Designing a nanobody against archaeal ribosomal protein L22

The target was the archaeal 50S ribosomal protein L22: MALQTEPHQAKAVGKNLRVSWKDSTEIGRFIKGDEVEKAKNKLERVIEKKLPVPMTKFDSGAGHKSGKGPGKYPVKSAEKMLELVEQAESNAENEGLNRNALKIENVVTNQGPSIRTPKRHRGREIKSSHVKLVVEQK

The starting nanobody, numbered sequentially along its chain, was: QVQLVQSGGGLVQAGGSLRLSCAASVRDKRGVALGWYRQAPGKQRELVADIGYYGSTDYADSGKGRFTISRDNAKNTVYLQMNRLKPEDTAVYYCHAIDKRYNEELAWGQGTQVTVSS

This is the structural model for those sequences.
């Protein structure tokens, strides 16, 4: 089957983003279904550390001593996600969709390839992720 | 360099309304919040309200429910609508810009006097 988008959809893709795949997954779940304007507002609040993103068991659990509960502020991942939302919105407008009627339809994240560390360092995996964000005019 | 030019303010009777405006002279960045602080005689400068590029707002309790901040990104202008003003709102109001990503103050406006008479 040929690759197709639905008539009222647009997308943005980020490849090899230098952000945690796990954080990107949680942020994607956090904004899925939101109107684009609300999603942008929420991501901005995460970046400003005014709104925590709920985290699953991927959190180490060490955070319980801080009194912060299960959420945290994945600022770098939120910044990249916000860029993708902006990109998808721009793509939607270019295709004739109404930006005021857009919702986050889906966010798909995949772990990107590991980047080997320099020869002399212990093998610290350099995080990367692939993110596909789809908006839809409702 | 960011410049902030304020307008509005003045003398108003208690219960009245004022709208403050502040125009930024440079393109806003996504991480830049614009807002207002105020300083009454003998008091420290305090936050009144601020707003991010995508509408993330923060309000001080003193104006809660009476003040509304808004932002027109096309004009690089932020507005503070102040309703049901009280004599306690009398102060110099300063527009403020901060880059929240780096927690870096960018600019202050020149200040405008708001006086609320009984």
């Amino acid at each position: 089957m040929a690759l197709q988008t639905e008539p009222h959809q647009a997308k943005a893709v980020g490849k090899n983003l230098r952000v945690s795949w796990k954080d990107s997954t949680e942020i994607g779940r956090f904004i899925k279904g939101d109107e684009v304007e609300k999603a942008k507002n929420k991501l901005e609040r995460v970046i400003e550390k005014k709104l925590p993103v709920p985290m699953t068991k991927f959190d180490s659990g060490a955070g319980h001593k801080s009194g912060k509960g299960p959420g945290k502020y994945p600022v770098k991942s939120a910044e990249k996600m916000l860029e993708l939302v902006e990109q998808a919105e721009s793509n939607a407008e270019n295709e004739g969709l109404n930006r005021n009627a857009l919702k986050i339809e889906n966010v798909v994240t995949n772990q990107g390839p590991s980047i080997r560390t320099p020869k002399r360092h212990r093998g610290r995996e350099i995080k990367s992720s692939h993110v596909k964000l789809v908006v839809e005019q409702k | 360099q960011v410049q902030l030019v304020q307008s509005g303010g003045g003398l108003v009777q208690a219960g009245g309304s004022l709208r403050l405006s502040c125009a930024a002279s440079v393109r806003d960045k996504r991480g830049v919040a614009l807002g207002w602080y105020r300083q009454a005689p003998g008091k420290q400068r305090e936050l009144v309200a601020d707003i991010g590029y995508y509408g993330s707002t923060d309000y001080a309790d003193s104006g809660k429910g009476r003040f509304t901040i808004s932002r027109d990104n096309a004009k690089n202008t932020v507005y503070l609508q102040m309703n049901r003003l009280k004599p306690e709102d009398t102060a110099v109001y300063y527009c403020h810009a901060i880059d929240k990503r780096y927690n870096e103050e960018l600019a202050w406006g020149q200040g405008t006097q708001v006086t609320v008479s009984s």

All structures and shifts in binding described here were computed predictions, and none was checked by experiment.

The first trial paired D58E in the binder's CDR2 loop with R101A in CDR3. Once these were introduced, the nanobody became a far weaker binder in the prediction. Asp58 had rested against the target's Lys50, while Arg101 had only grazed the target's Glu79. The variant had no reliable placement, so neither the longer acid nor the missing positive charge could be singled out. The starting design remained the baseline.

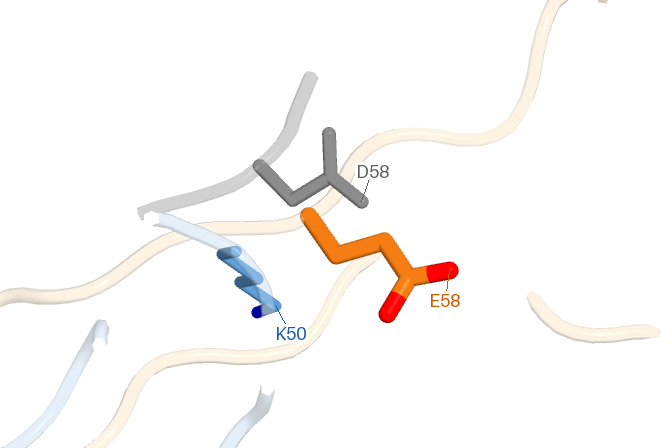
D58E beside the target's Lys50, with the old side chain gray, the new one orange and target residues blue. The close-ups each come from a single predicted structure, whose polar contacts are dashed; only those that persist from model to model count as bonds in the text.

Next came R30K in CDR1 with Y54R in CDR2. In this variant, the modelled interaction was greatly weakened. The binder's Arg30 had formed a salt bridge with the target's Glu86. Its Tyr54 had lain against Lys40, Glu44 and Leu82, with a hydrogen bond to Glu86 and backbone hydrogen bonds to Asn41 and Glu44. Arginine may have been a poor substitute for that ring, but with both residues changed and no dependable pose, the cause stayed open.

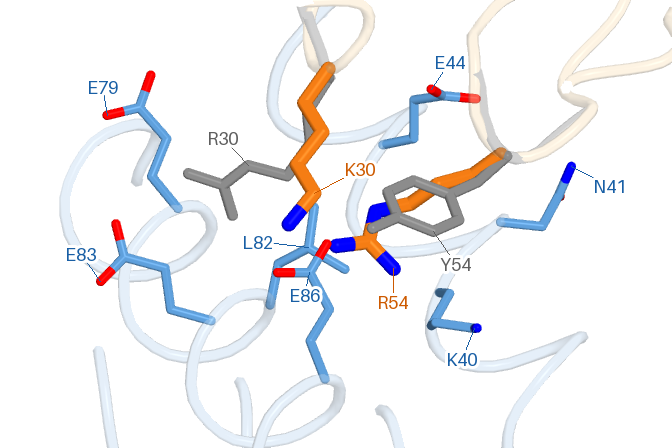
Y54R and R30K overlaid on the earlier pose, near the target's Lys40, Glu44, Leu82 and Glu86.

The third trial combined A33L in CDR1 with T57D in CDR2. With these adopted, the target was predicted to be held more tightly. Ala33 had made no lasting contact, whereas leucine just reached the target's Glu48 and Lys50. Asp57 kept threonine's backbone hydrogen bond to the target's Arg45 and added a salt bridge to it. The binder's Ser56 also gained a backbone hydrogen bond to Lys50, and its Lys100 no longer sat near that like charge. Either change could have helped, and both entered the baseline.

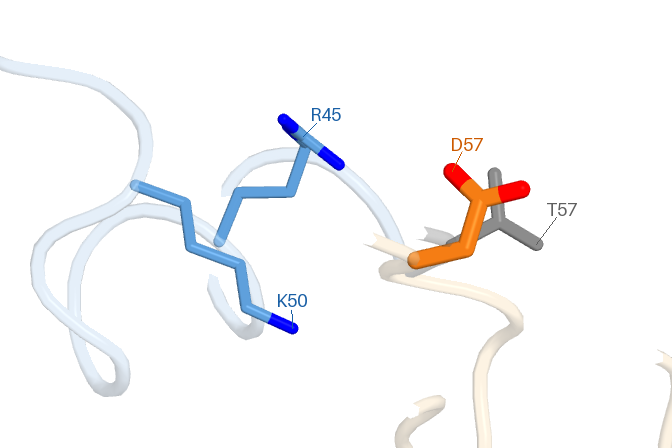
T57D with the target's Arg45 and Lys50.

After G55N and S56Q, both in CDR2, predicted binding fell sharply. Gly55 had made backbone hydrogen bonds to the target's Asn41 and Glu44. Ser56 had nestled against Glu44 and Arg45, bonding to Glu48 and, through the backbone, to Glu44 and Lys50. The variant found no convincing pose. Two larger side chains may have crowded a loop that ran very close to the target's helix.

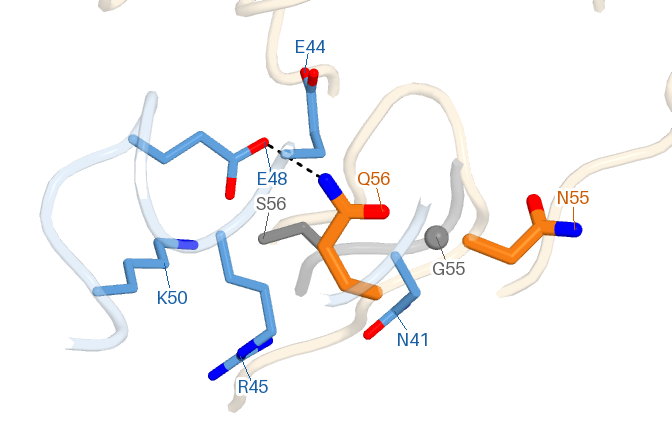
S56Q and G55N among the target's Asn41, Glu44, Arg45, Glu48 and Lys50.

D57A, tried alone, appeared highly detrimental to computed binding. Alanine only brushed the target's Arg45, giving up both the salt bridge and the backbone hydrogen bond, and the binder's Ser56 lost its backbone bond to Lys50. The neighboring Asp58 picked up salt bridges to Arg45 and Lys50, but these did not compensate. I would infer that position 57 helped seat the loop in a way that a nearby charge could not replace. Asp57 stayed.

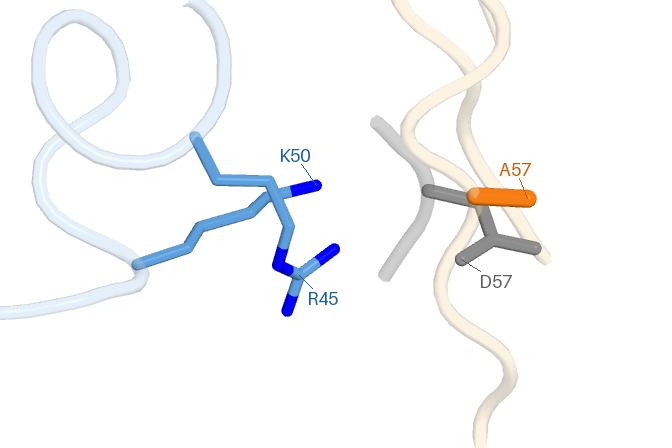
D57A near the target's Arg45 and Lys50.

Once Y54K was introduced, the nanobody was predicted to be a much weaker binder, and it could no longer be placed with confidence. Tyrosine had offered a broad, flat surface to the target's Lys40, Glu44, Leu82 and Glu86, along with a hydrogen bond to Glu86. A lysine might seem a natural partner for those glutamates, but its thin, flexible chain probably could not fill the space the ring had occupied.

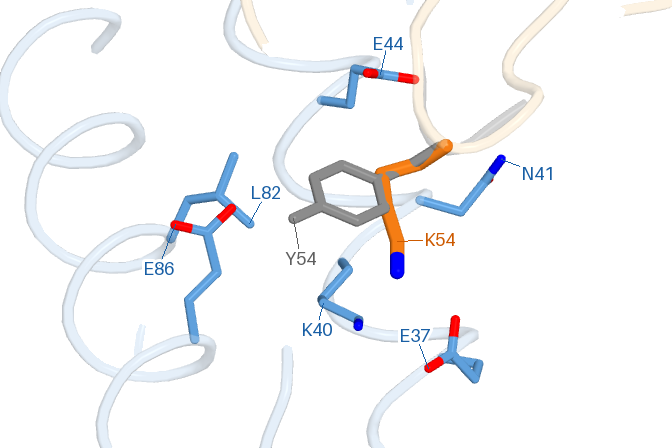
Y54K overlaid on the earlier pose, near the target's Lys40, Glu44, Leu82 and Glu86.

In the G52K variant, the predicted interaction was severely weakened. Gly52, in CDR2, had made only glancing contact with the target's Glu44 and Glu48, and with lysine there no trustworthy pose emerged. Glycine has no side chain, so its slight contact may have concealed a tight space, with no room for lysine however attractive the nearby acids.

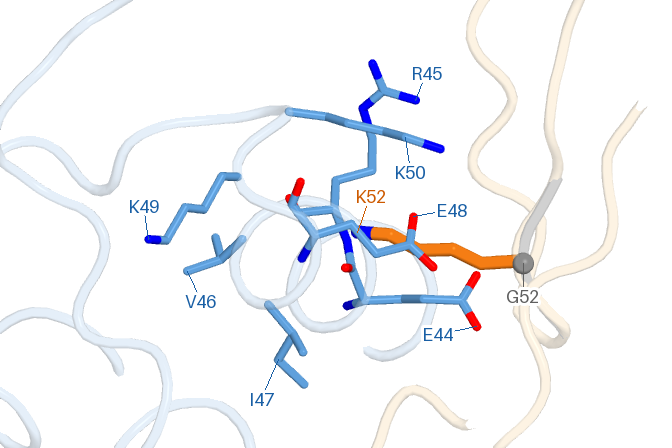
G52K overlaid on the earlier pose, beside the target's stretch from Glu44 to Lys50.

The eighth trial joined S56Y to R101L. Were these adopted, the target would be expected to be held far more weakly. Tyrosine put a bulky ring where serine had fitted against the target's Glu44 and Arg45, and leucine removed a positive charge at the edge of Glu79. Crowding at position 56 was plausible, though the pose was too uncertain to divide the effect between the changes.

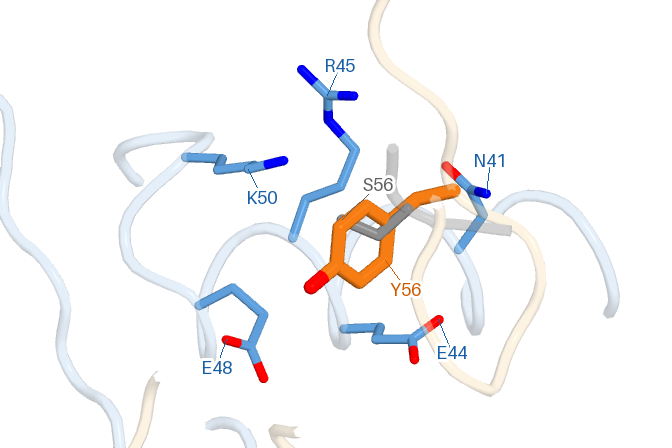
S56Y with the target's Glu44, Arg45, Glu48 and Lys50.

After R30I, predicted binding to the target improved. The binder gave up its salt bridge from position 30 to the target's Glu86, and isoleucine packed against Leu82 instead. Elsewhere, the binder's Leu33 settled onto Glu48 and Lys50, and its Asp58 gained a salt bridge to Arg45. An exposed salt bridge competes with water and can be worth little, so covering a hydrophobic patch was probably the better use of this position. Ile30 joined the baseline.

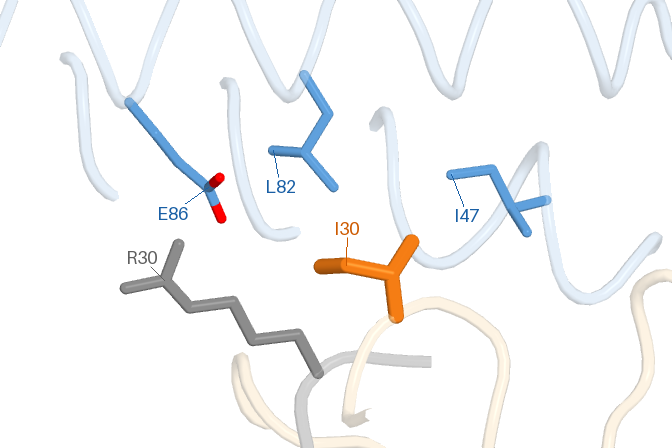
R30I, with the old binder overlaid on the new pose, near the target's Ile47, Leu82 and Glu86.

Y54M together with D58F appeared very damaging to predicted binding. Methionine was hydrophobic, but lacked the flat ring of Tyr54 and a hydroxyl to offer the target's Glu86. Phenylalanine removed the salt bridges that Asp58 was by then making to Arg45 and Lys50. Either loss might have mattered, and there was no reliable pose to tell them apart.

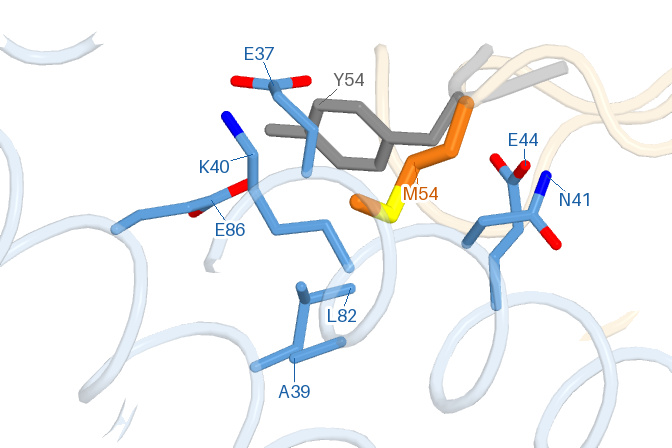
Y54M overlaid on the earlier pose, near the target's Lys40, Glu44, Leu82 and Glu86.

Once G55P and D57G were introduced, the nanobody became a far weaker binder by the computation. Pro55 merely skimmed the target's Asn41, without glycine's backbone bonds to Asn41 and Glu44, and Gly57 lost steady contact with the target. Between them, Ser56 came away from Glu44 and Arg45. New contacts from the binder's Gly31 to Glu44 and from Tyr54 to Asn41 were not enough. Proline lacks a backbone amide hydrogen and glycine loosens a chain, so both could have disturbed the loop.

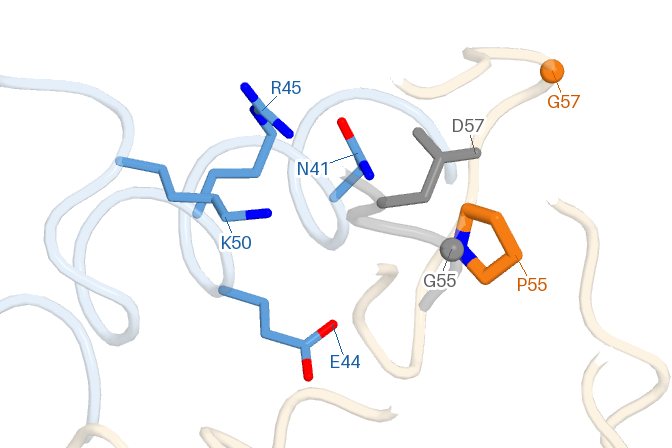
G55P and D57G with the target's Asn41, Glu44, Arg45 and Lys50.

In the variant carrying L33I and R101H, the modelled interaction was much weakened. Leu33 had packed against the target's Glu48 and Lys50, but isoleucine, which branches nearer the backbone, scarcely reached Glu48. Arg101 in this baseline lay on Ile47 and formed a salt bridge with Glu79, whereas the shorter, mostly uncharged histidine held no contact. The binder's Ile30 also left Leu82, Ser56 lost its bond to Lys50, and Asp58 its bridge to Arg45. Reach may have mattered at both changed positions.

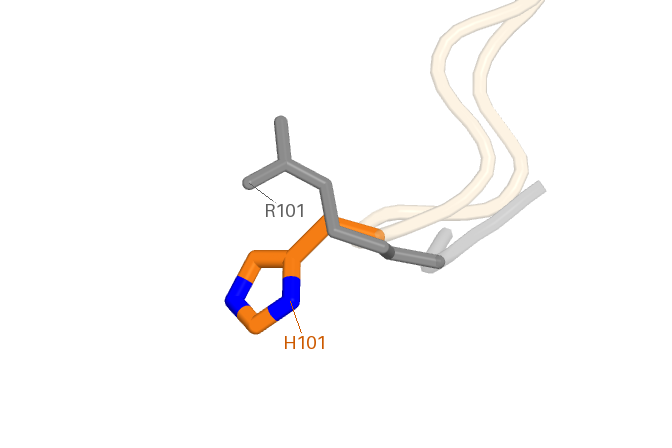
R101H, with the old binder overlaid on the new pose and no target residue near enough to draw.

Should G55L be adopted, the prediction said, the target would be held more tightly. Leucine kept the backbone hydrogen bonds to the target's Asn41 and Glu44 and showed no new packing of its own. Around it, the binder's Ser56 traded a hydrogen bond to Arg45 for one to Glu44. Asp57 regained a salt bridge to Arg45 that had lapsed, while Asp58 lost its bridges to Arg45 and Lys50. The contacts did not clearly explain the gain, though leucine may have steadied the loop. Leu55 was carried forward, showing that this position could take a sizeable side chain.

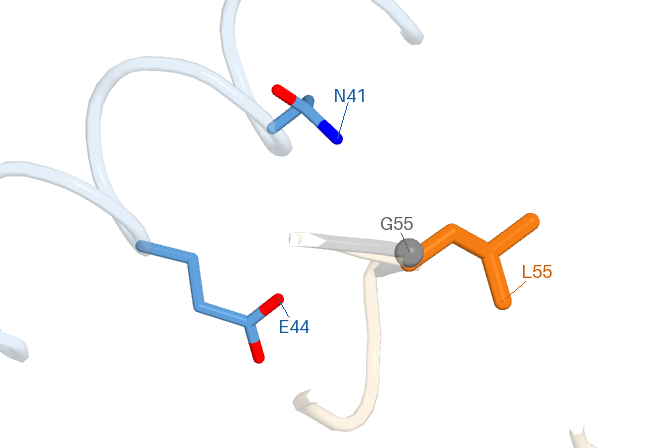
G55L beside the target's Asn41 and Glu44.

After Y54S, computed binding dropped steeply. Serine kept a backbone hydrogen bond to the target's Asn41 and formed bonds to Glu48, but all the ring's packing disappeared and the binder shifted on the target. Its Ile30 left Leu82, and Tyr53 and Leu55 lost backbone bonds to Glu44 and Asn41, respectively. A hydroxyl alone was evidently insufficient, which suggested that the ring fixed the position of the whole loop.

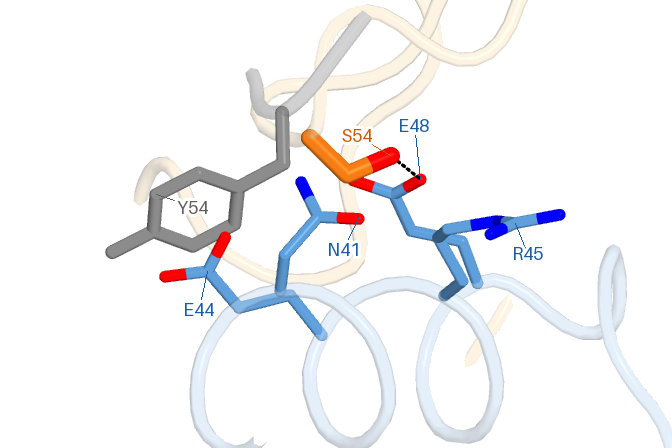
Y54S, with the old binder overlaid on the new pose, near the target's Asn41, Glu44, Arg45 and Glu48.

Y53R in CDR2, combined with R101N, appeared strongly detrimental in the prediction, leaving no credible pose. Tyr53 had supplied a backbone hydrogen bond to the target's Glu44, and Arg101 had engaged Ile47 and Glu79. Asparagine had neither arginine's length nor its charge, but the change at position 53 could equally have been responsible.

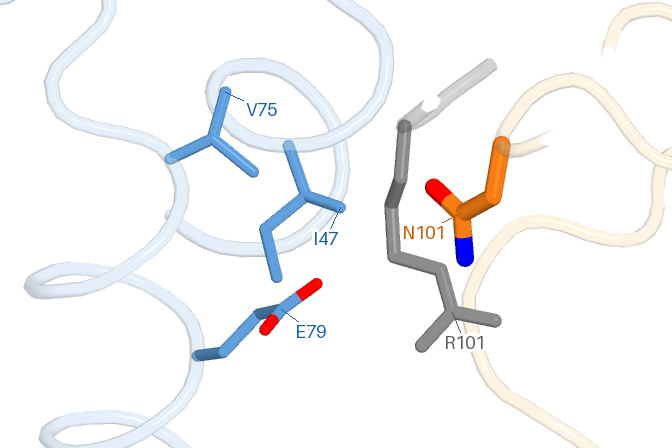
R101N with the target's Ile47, Val75 and Glu79.

Once Y53D was introduced alone, the nanobody was predicted to be a far weaker binder, again without a dependable pose. Tyr53 had bonded to the target's Glu44 only through the backbone, so that contact did not explain the loss. The ring may have supported the loop's shape, which would fit the arginine variant too, and aspartate may also have been repelled by Glu44 and Glu48.

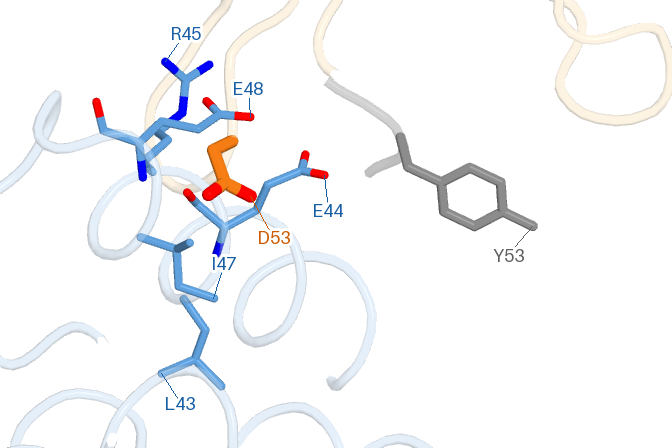
Y53D overlaid on the earlier pose, near the target's Glu44, Ile47 and Glu48.

In the S56K variant, the computed interaction was greatly weakened. Serine had hydrogen-bonded to the target's Glu44 and Glu48 while fitting closely against Glu44 and Arg45. Lysine offered those acids an opposite charge, yet no convincing complex formed. It was probably too long for the site, and would also have brought its charge near Arg45 and Lys50.

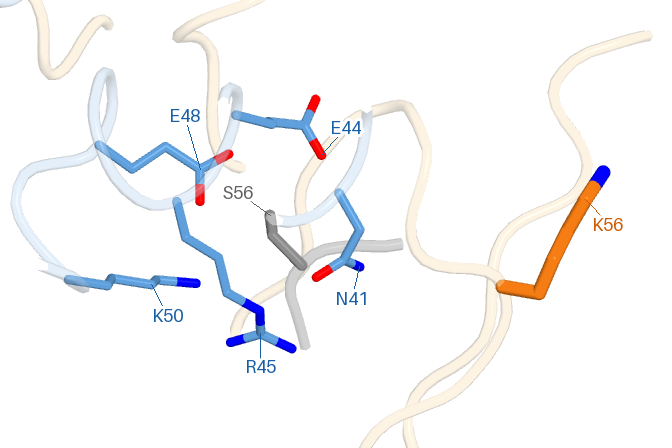
S56K overlaid on the earlier pose, among the target's Glu44, Arg45, Glu48 and Lys50.

S56Y then returned as a single change. With it in place, the target was expected to be held far more weakly, and the binder's position was again unresolved. Tyrosine kept a hydroxyl, but presumably held it too far out to reproduce serine's bonds to the target's Glu44 and Glu48. Glutamine, lysine and tyrosine had now all accompanied large predicted losses here, the latter two on their own, which pointed to size as the shared problem.

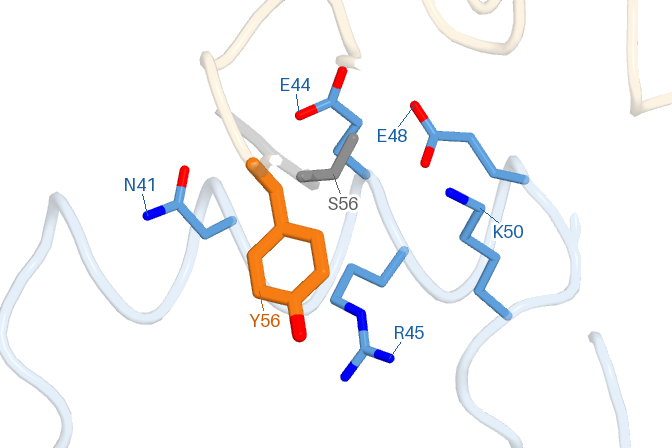
S56Y with the target's Asn41, Glu44, Arg45, Glu48 and Lys50.

The best design overall carried R30I, A33L, G55L and T57D. It was predicted to bind far better than the starting nanobody, with a confidently modelled interface, and its sequence was: QVQLVQSGGGLVQAGGSLRLSCAASVRDKIGVLLGWYRQAPGKQRELVADIGYYLSDDYADSGKGRFTISRDNAKNTVYLQMNRLKPEDTAVYYCHAIDKRYNEELAWGQGTQVTVSS

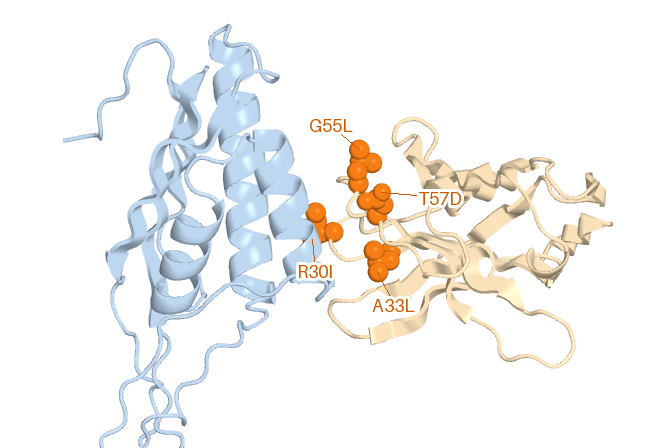
The final complex, with the target pale blue, the binder pale orange and the side chains that differ from the start as orange spheres.

So what did this target want? Above all, the predictions favored a CDR2 whose backbone, from positions 53 to 57, bonded to the target's helix at Asn41, Glu44 and Arg45. On the binder, they favored tyrosine at 54 to cover the patch around Leu82, a small serine at 56 to bond with Glu44 and Glu48, and aspartate at 57 facing Arg45. Glycine at 52 and tyrosine at 53 were best kept, and leucine was preferred to glycine at 55.

Around that core, they favored isoleucine at the binder's position 30, against the target's Ile47 and Leu82. The best design also had Leu33 on Glu48 and Lys50, Asp58 against Lys50, and Arg101 reaching Ile47 and Glu79, though none of these was changed alone. The binder's Asp50, paired with Lys50, went untested. The predictions argued against bulk at 52 or 56, against removing the ring at 53 or 54, against stripping back the side chain at 57, and against adding lysine simply because a glutamate lay nearby. On this highly charged surface, fit seemed to come before charge.